Substitutions in a minibinder designed against alanine racemase

The target is alanine racemase from an Acidimicrobiia bacterium.

Target sequence: MDQPELIARAEAVGARLAAIRQRITDAGGDPEATRIVAVTKGRSILTAAAALRAGLDELGENYAQELARKVDAVPGARWHFIGNLQTNKVRNLAPHVRLWQSVDRRRLLAEIARHSPGAEILVQVTERMVPRRGGCEPGVARRLVAEATDLGLAPVGLMSMALPGPPKEVRRQFRLVRSLADELGLALRSMGTSDDFPLAVAEGSNLLRLGRILLEDDPPPRRGQRHDPDTTTLA

Starting binder, an 80-residue minibinder: DDDDDDDEEEQERLYREFQQFMRLYVEYARQNDDDDDDEELDELFDLTYEAYYEAYQGGGNGRREFEEAFREFLDYRRRR

All structures and effects on binding described here are computed predictions, not experimental observations.

Trial 1 applies M22L/F45Y to the starting binder, the initial baseline. In the binder's first helix, M22 packs against target V130, and in its second, F45 lies against target R133. Predicted affinity increases, and this variant becomes the baseline. L22 touches target R128 and L163 as well as V130, while Y45 stays on R133. A salt bridge from binder E72 to target R223 is lost. The branched leucine may fill this largely nonpolar site better, although its effect cannot be separated from that of Y45.

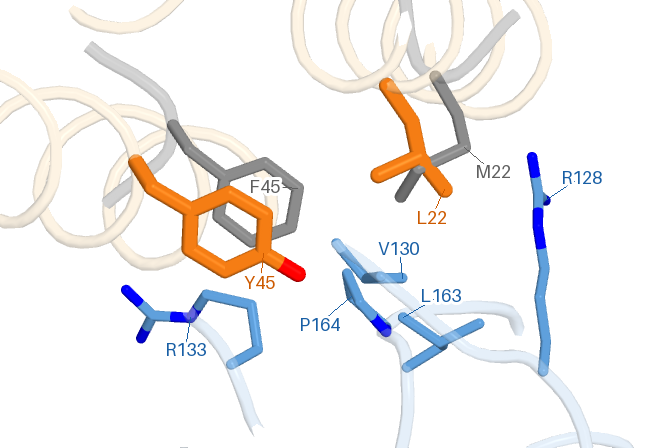
M22L/F45Y near target R128, V130, R133 and L163, with old side chains in gray, new ones in orange and target residues in blue. Dashes in these pictures mark polar contacts in a single prediction; the text counts only contacts that most of the models share.

Trial 2 makes L22I/D46Y. L22 contacts target R128, V130 and L163, and D46, in the second helix, forms salt bridges with target K41 and R133. Predicted binding is much weaker, and the baseline stands. No reliable pose emerges. Tyrosine cannot replace the charge of D46, and isoleucine branches closer to the backbone than leucine, so either could be responsible.

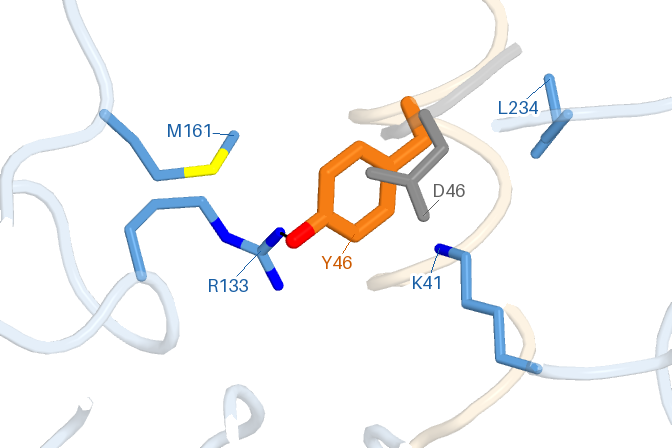
D46Y beside target K41 and R133.

Trial 3 alters the second helix with Y45L/Y53H. Y45 rests on target R133, and Y53 on target P164 and D195. The variant ranks lower and is set aside. Both new residues keep the same partners, but the binder shifts, adding packing between its Y25 and target P131. The smaller side chains may cover these surfaces less well than tyrosine does.

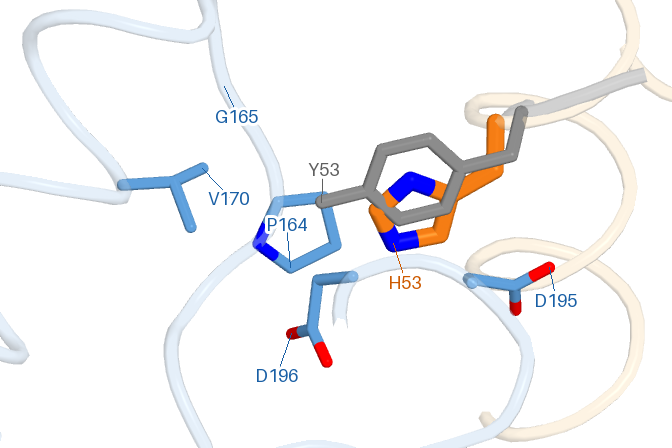
Y53H with target P164 and D195.

Trial 4 tests D38E/Y56V. D38, in the loop between the first two helices, hydrogen-bonds through its backbone to target R132, and Y56, in the second helix, packs against target P166 and P167. Predicted affinity is essentially unchanged, so the baseline is retained. E38 keeps the hydrogen bond and adds packing and a salt bridge with R132, whereas V56 makes no consistent contact. A gain and a loss may cancel, or both may be minor.

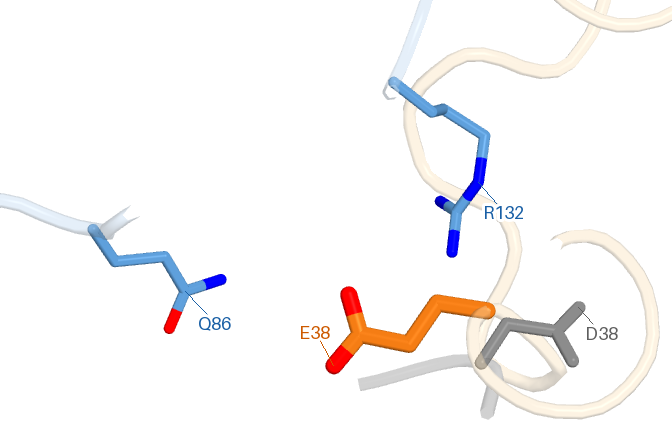
D38E with target Q86 and R132.

Trial 5 introduces L41Q/L47I in the second helix. L41 lies against target R132, while L47 has no stable contact with the target. Predicted affinity falls sharply, and neither change is kept. Neither new residue holds a contact. The binder moves, its Y15 and F18 leaving target P164 to P166 as its Y25 meets R132 and its E39 reaches target Q65. Leucine at 41 plausibly supports the nonpolar stem of the arginine, though I47 could also disturb the binder's own packing.

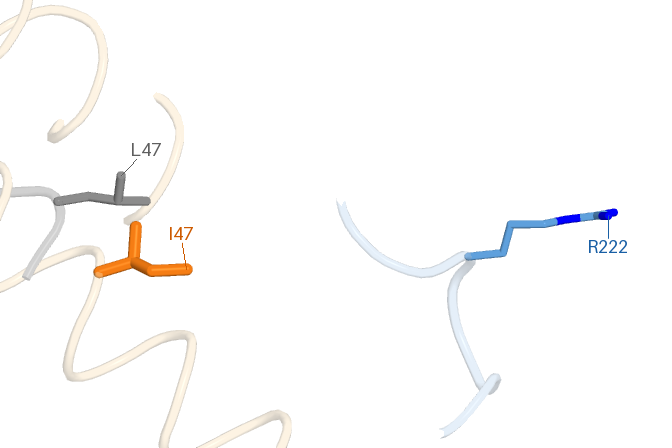
L47I with target R222.

Trial 6 combines D37Y/D42Y. Loop residue D37 only grazes target R132, whereas D42, in the second helix, forms a salt bridge with it. The result is a far poorer predicted binder and is discarded. Both tyrosines pack on R132, and Y42 hydrogen-bonds to it, but the charge pairing is gone. The pose shifts, separating binder F18 from target P164 and L22 from target V130, and breaking the hydrogen bond from Y25 to the target P131 backbone. Aromatic contact appears a poor exchange for acidity here.

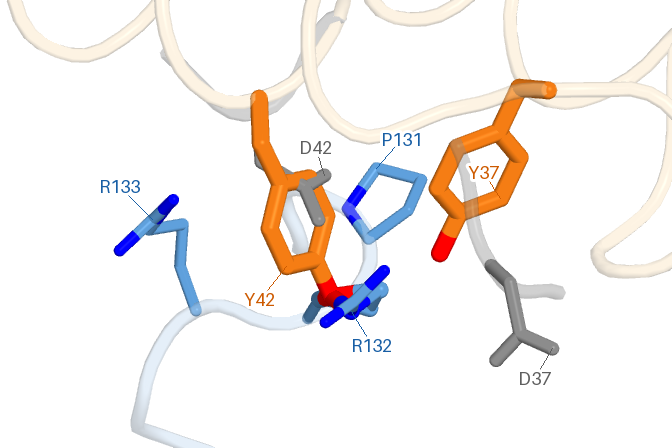
D37Y/D42Y around target P131, R132 and R133, with the old binder superimposed on the new pose.

In trial 7 the substitutions are D37L/E39F. D37 has marginal contact with target R132, as does E39, early in the second helix, with target R226. Predicted affinity decreases greatly, leaving the baseline in place. The complex cannot be modelled with confidence. The faint original contacts do not explain this, although losing negative charge near a basic target surface may contribute.

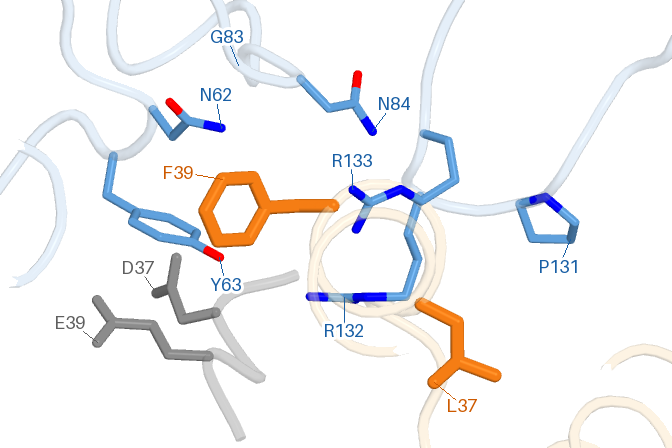
D37L/E39F near target Y63 and R132, with the variant superimposed on the earlier pose.

Trial 8 makes R30F/D46Y. R30, in the first helix, brushes target M129 and P131, and D46 pairs with target K41 and R133. The variant ranks far lower and is dropped. F30 packs on P131, while Y46 hydrogen-bonds to R133 and lies against it and target T233. The binder shifts, and its Y25 loses the hydrogen bond to P131. Both variants containing D46Y fare badly, which suggests that the salt bridges matter, though neither isolates the substitution.

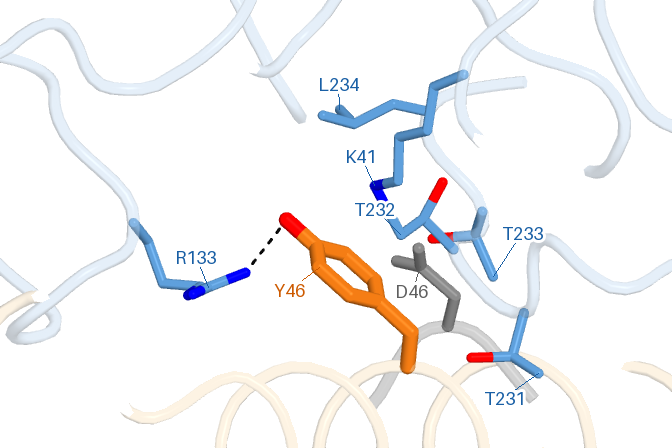
D46Y among target K41, R133 and T233.

Trial 9 examines E39F/E50Q. These second-helix glutamates make only glancing contact, E39 with target R226 and E50 with target D195. Predicted binding is much weaker, and the baseline remains. F39 packs on target Y63, Q50 packs on target R212, and binder Q19 gains a hydrogen bond to target R128. The added contacts do not account for the decline. E39F, shared with trial 7, is a suspect, perhaps because it removes a negative charge.

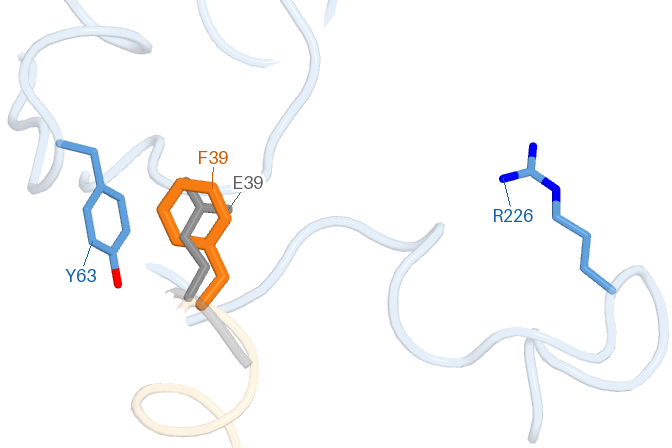
E39F with target Y63 and R226.

Trial 10 applies D38Y/Y49F. The backbone of D38 hydrogen-bonds to target R132, and Y49, in the second helix, packs against target P164 and D195. Predicted affinity falls, so the pair is not adopted. Y38 packs on R132 without the hydrogen bond, and F49 moves to target L163. In the shifted pose, binder V26 gains contact with target V130, but Y25 loses its bond to P131. Either the loop aspartate or the Y49 hydroxyl may help to position the binder.

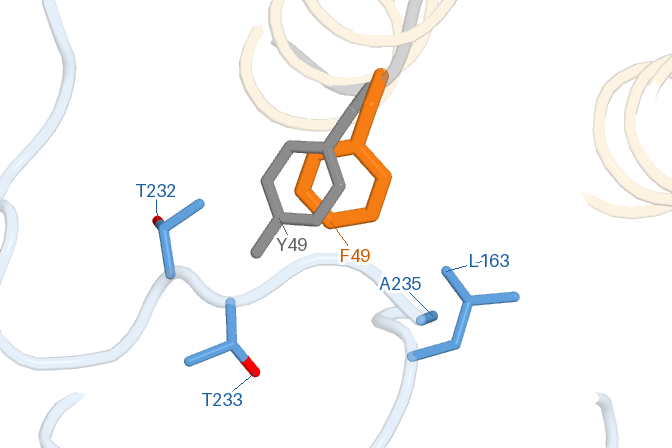
Y49F near target L163 and T233, with the old binder superimposed on the new pose.

Trial 11 tests F18Y/Y52A. F18, in the first helix, touches target P164, and Y52, in the second, covers P164 and G165. This is a much poorer predicted binder and goes no further. Both new residues still touch P164, but A52 does not reach G165, and binder Y56 loses target P167. Binder Y49 and Y53 gain hydrogen bonds to the target A162 backbone. Removing the ring at 52 probably leaves the proline-rich loop less well covered, although the Y18 hydroxyl may also carry a cost.

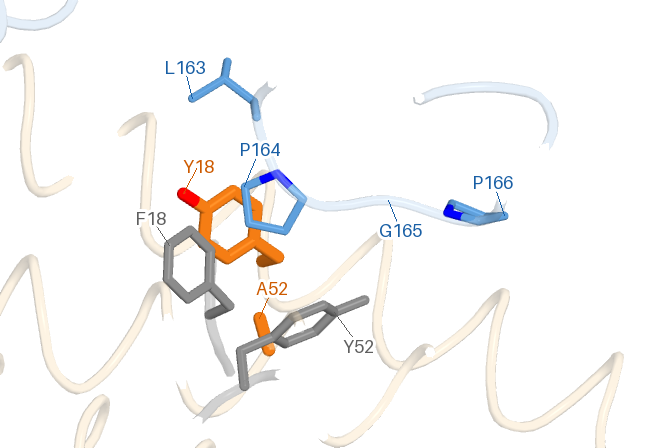
F18Y/Y52A against target L163, P164, G165 and P166.

Trial 12 introduces Y25S/Y45S. Y25, in the first helix, packs on target V130 and hydrogen-bonds to the P131 backbone, while Y45 lies against target R133. Predicted affinity falls steeply, and the baseline is unchanged. No dependable pose is found. Serine retains a hydroxyl but lacks the reach and packing surface of tyrosine, which likely leaves this target loop poorly supported.

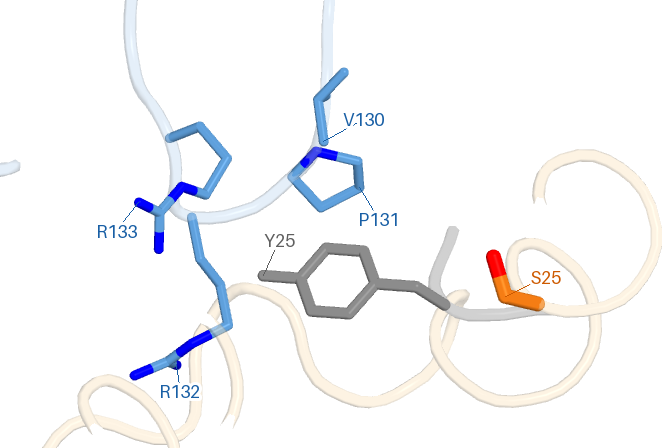
Y25S near target V130 and P131, with the variant superimposed on the earlier pose.

Trial 13 combines D35Y/Y53V. Loop residue D35 makes a backbone hydrogen bond to target R132, and Y53 contacts target P164 and D195. The variant ranks far below the baseline and is not kept. Its placement on the target is uncertain. Valine is probably too short to span P164 and D195, consistent with the decline in the variant containing Y53H, but tyrosine at 35 could also alter the binder's loop.

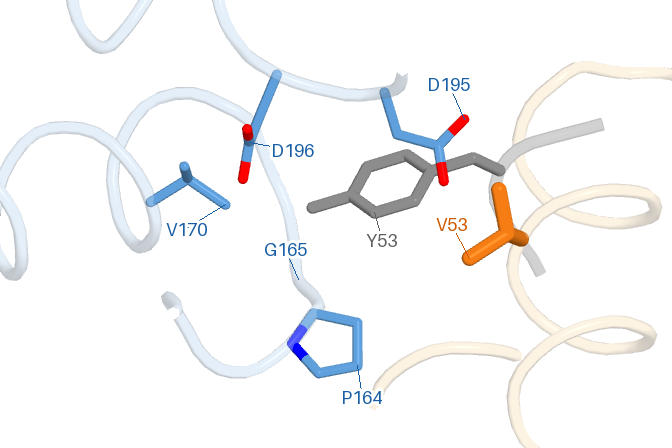
Y53V with target P164 and D195.

Trial 14 makes L41H/Y45F. L41 and Y45 rest on target R132 and R133, respectively. Predicted binding is far weaker, so the baseline holds. The variant has no well-defined pose. Because the starting binder engages the target with F45, suspicion falls mainly on H41. Like glutamine in trial 5, it puts a polar group where leucine offers a nonpolar surface.

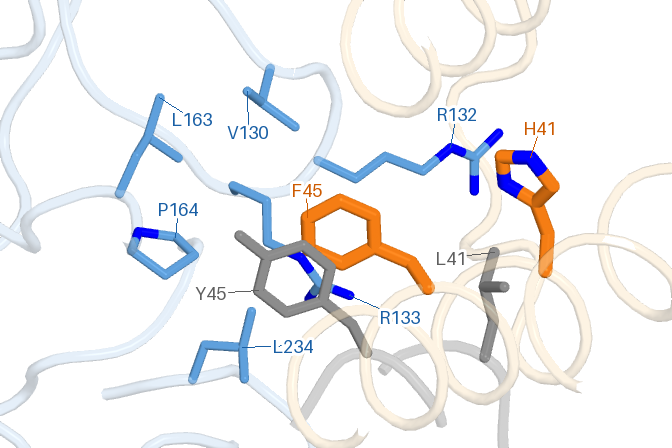
L41H/Y45F near target V130, R132 and R133.

Trial 15 pairs Y25Q/L41V. Y25 engages target V130 and the P131 backbone, and L41 packs against target R132. Predicted affinity decreases markedly, and both substitutions are discarded. The binder cannot be placed reliably. Glutamine can hydrogen-bond but has no ring, and valine is nonpolar but shorter than leucine and less suited to a helix. Size and shape may therefore matter at either position.

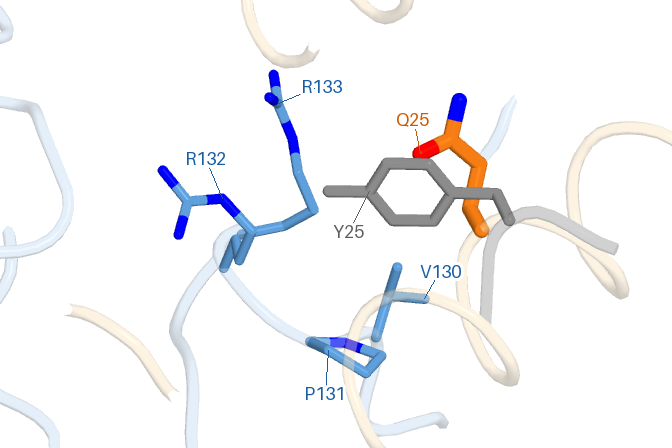
Y25Q near target V130, P131 and R132, with the variant superimposed on the earlier pose.

Trial 16 applies D42F/E50D. D42 forms a salt bridge with target R132, and E50 just reaches target D195. The variant is a much poorer predicted binder and is set aside. F42 packs on R132, and D50 on target R226. As in trial 6, the pose shifts, and binder F18, L22 and Y25 lose their respective contacts with target P164, V130 and P131. The repeated pattern suggests that an aromatic residue in place of D42 unsettles the wider interface.

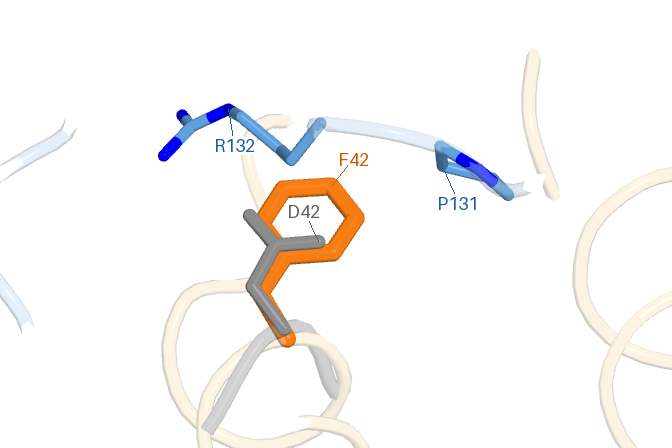
D42F beside target P131 and R132, with the old binder superimposed on the new pose.

Trial 17 tests F18W/E50H. F18 packs against target P164, and E50 lies at the edge of contact with target D195. Predicted affinity rises, and the variant becomes the baseline. W18 stays on P164, while H50 packs against and hydrogen-bonds to both target D195 and R212. Binder D36 gains a hydrogen bond to target Q86, and Y49 gains one to the target A162 backbone. Histidine can donate and accept hydrogen bonds, which may suit this acid–base pair better than glutamate, glutamine or aspartate. The larger ring of W18 may also contribute.

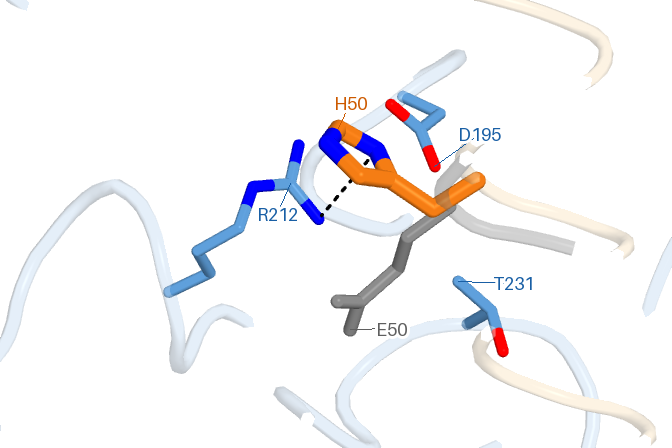
E50H with target D195 and R212.

The best design overall is that of trial 17, carrying F18W/M22L/F45Y/E50H. Its predicted binding is much stronger than that of the starting binder, and its interface is modelled with confidence.

Final sequence: DDDDDDDEEEQERLYREWQQFLRLYVEYARQNDDDDDDEELDELYDLTYHAYYEAYQGGGNGRREFEEAFREFLDYRRRR

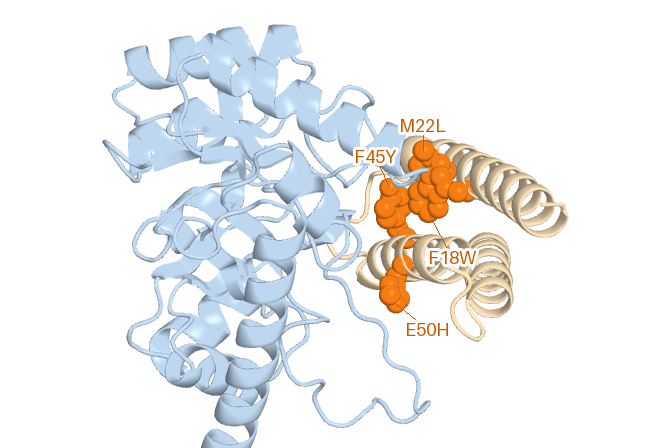
The final complex, with the target in pale blue, the binder in pale orange and side chains that differ from the start as orange spheres.

The predictions favor a binder that holds two target loops with different chemistry, although the paired substitutions make each position's role an inference. Along target V130 to R133, they favor leucine at binder position 22, tyrosine at 25 to pack on V130 and bond to the P131 backbone, leucine at 41 against R132, and an aromatic ring at 45 against R133. Aspartates at 42 and 46 supply salt bridges to target R132, R133 and K41, and the neighboring binder residues 35 to 39 are best left acidic.

Along target P164 to P167, the predictions favor broad aromatic surfaces from binder Y15, W18, Y49, Y52 and Y53, with Y56 apparently more dispensable. Histidine at 50 suits the adjacent target D195 and R212. They disfavor trading the binder's acids at 35 to 39, 42 or 46 for bulky uncharged residues, shrinking the tyrosines at 25, 45, 52 or 53, and making position 41 polar or shorter. Added contacts alone do not ensure stronger predicted binding, especially when the pose shifts and Y25 loses its hydrogen bond to the target backbone.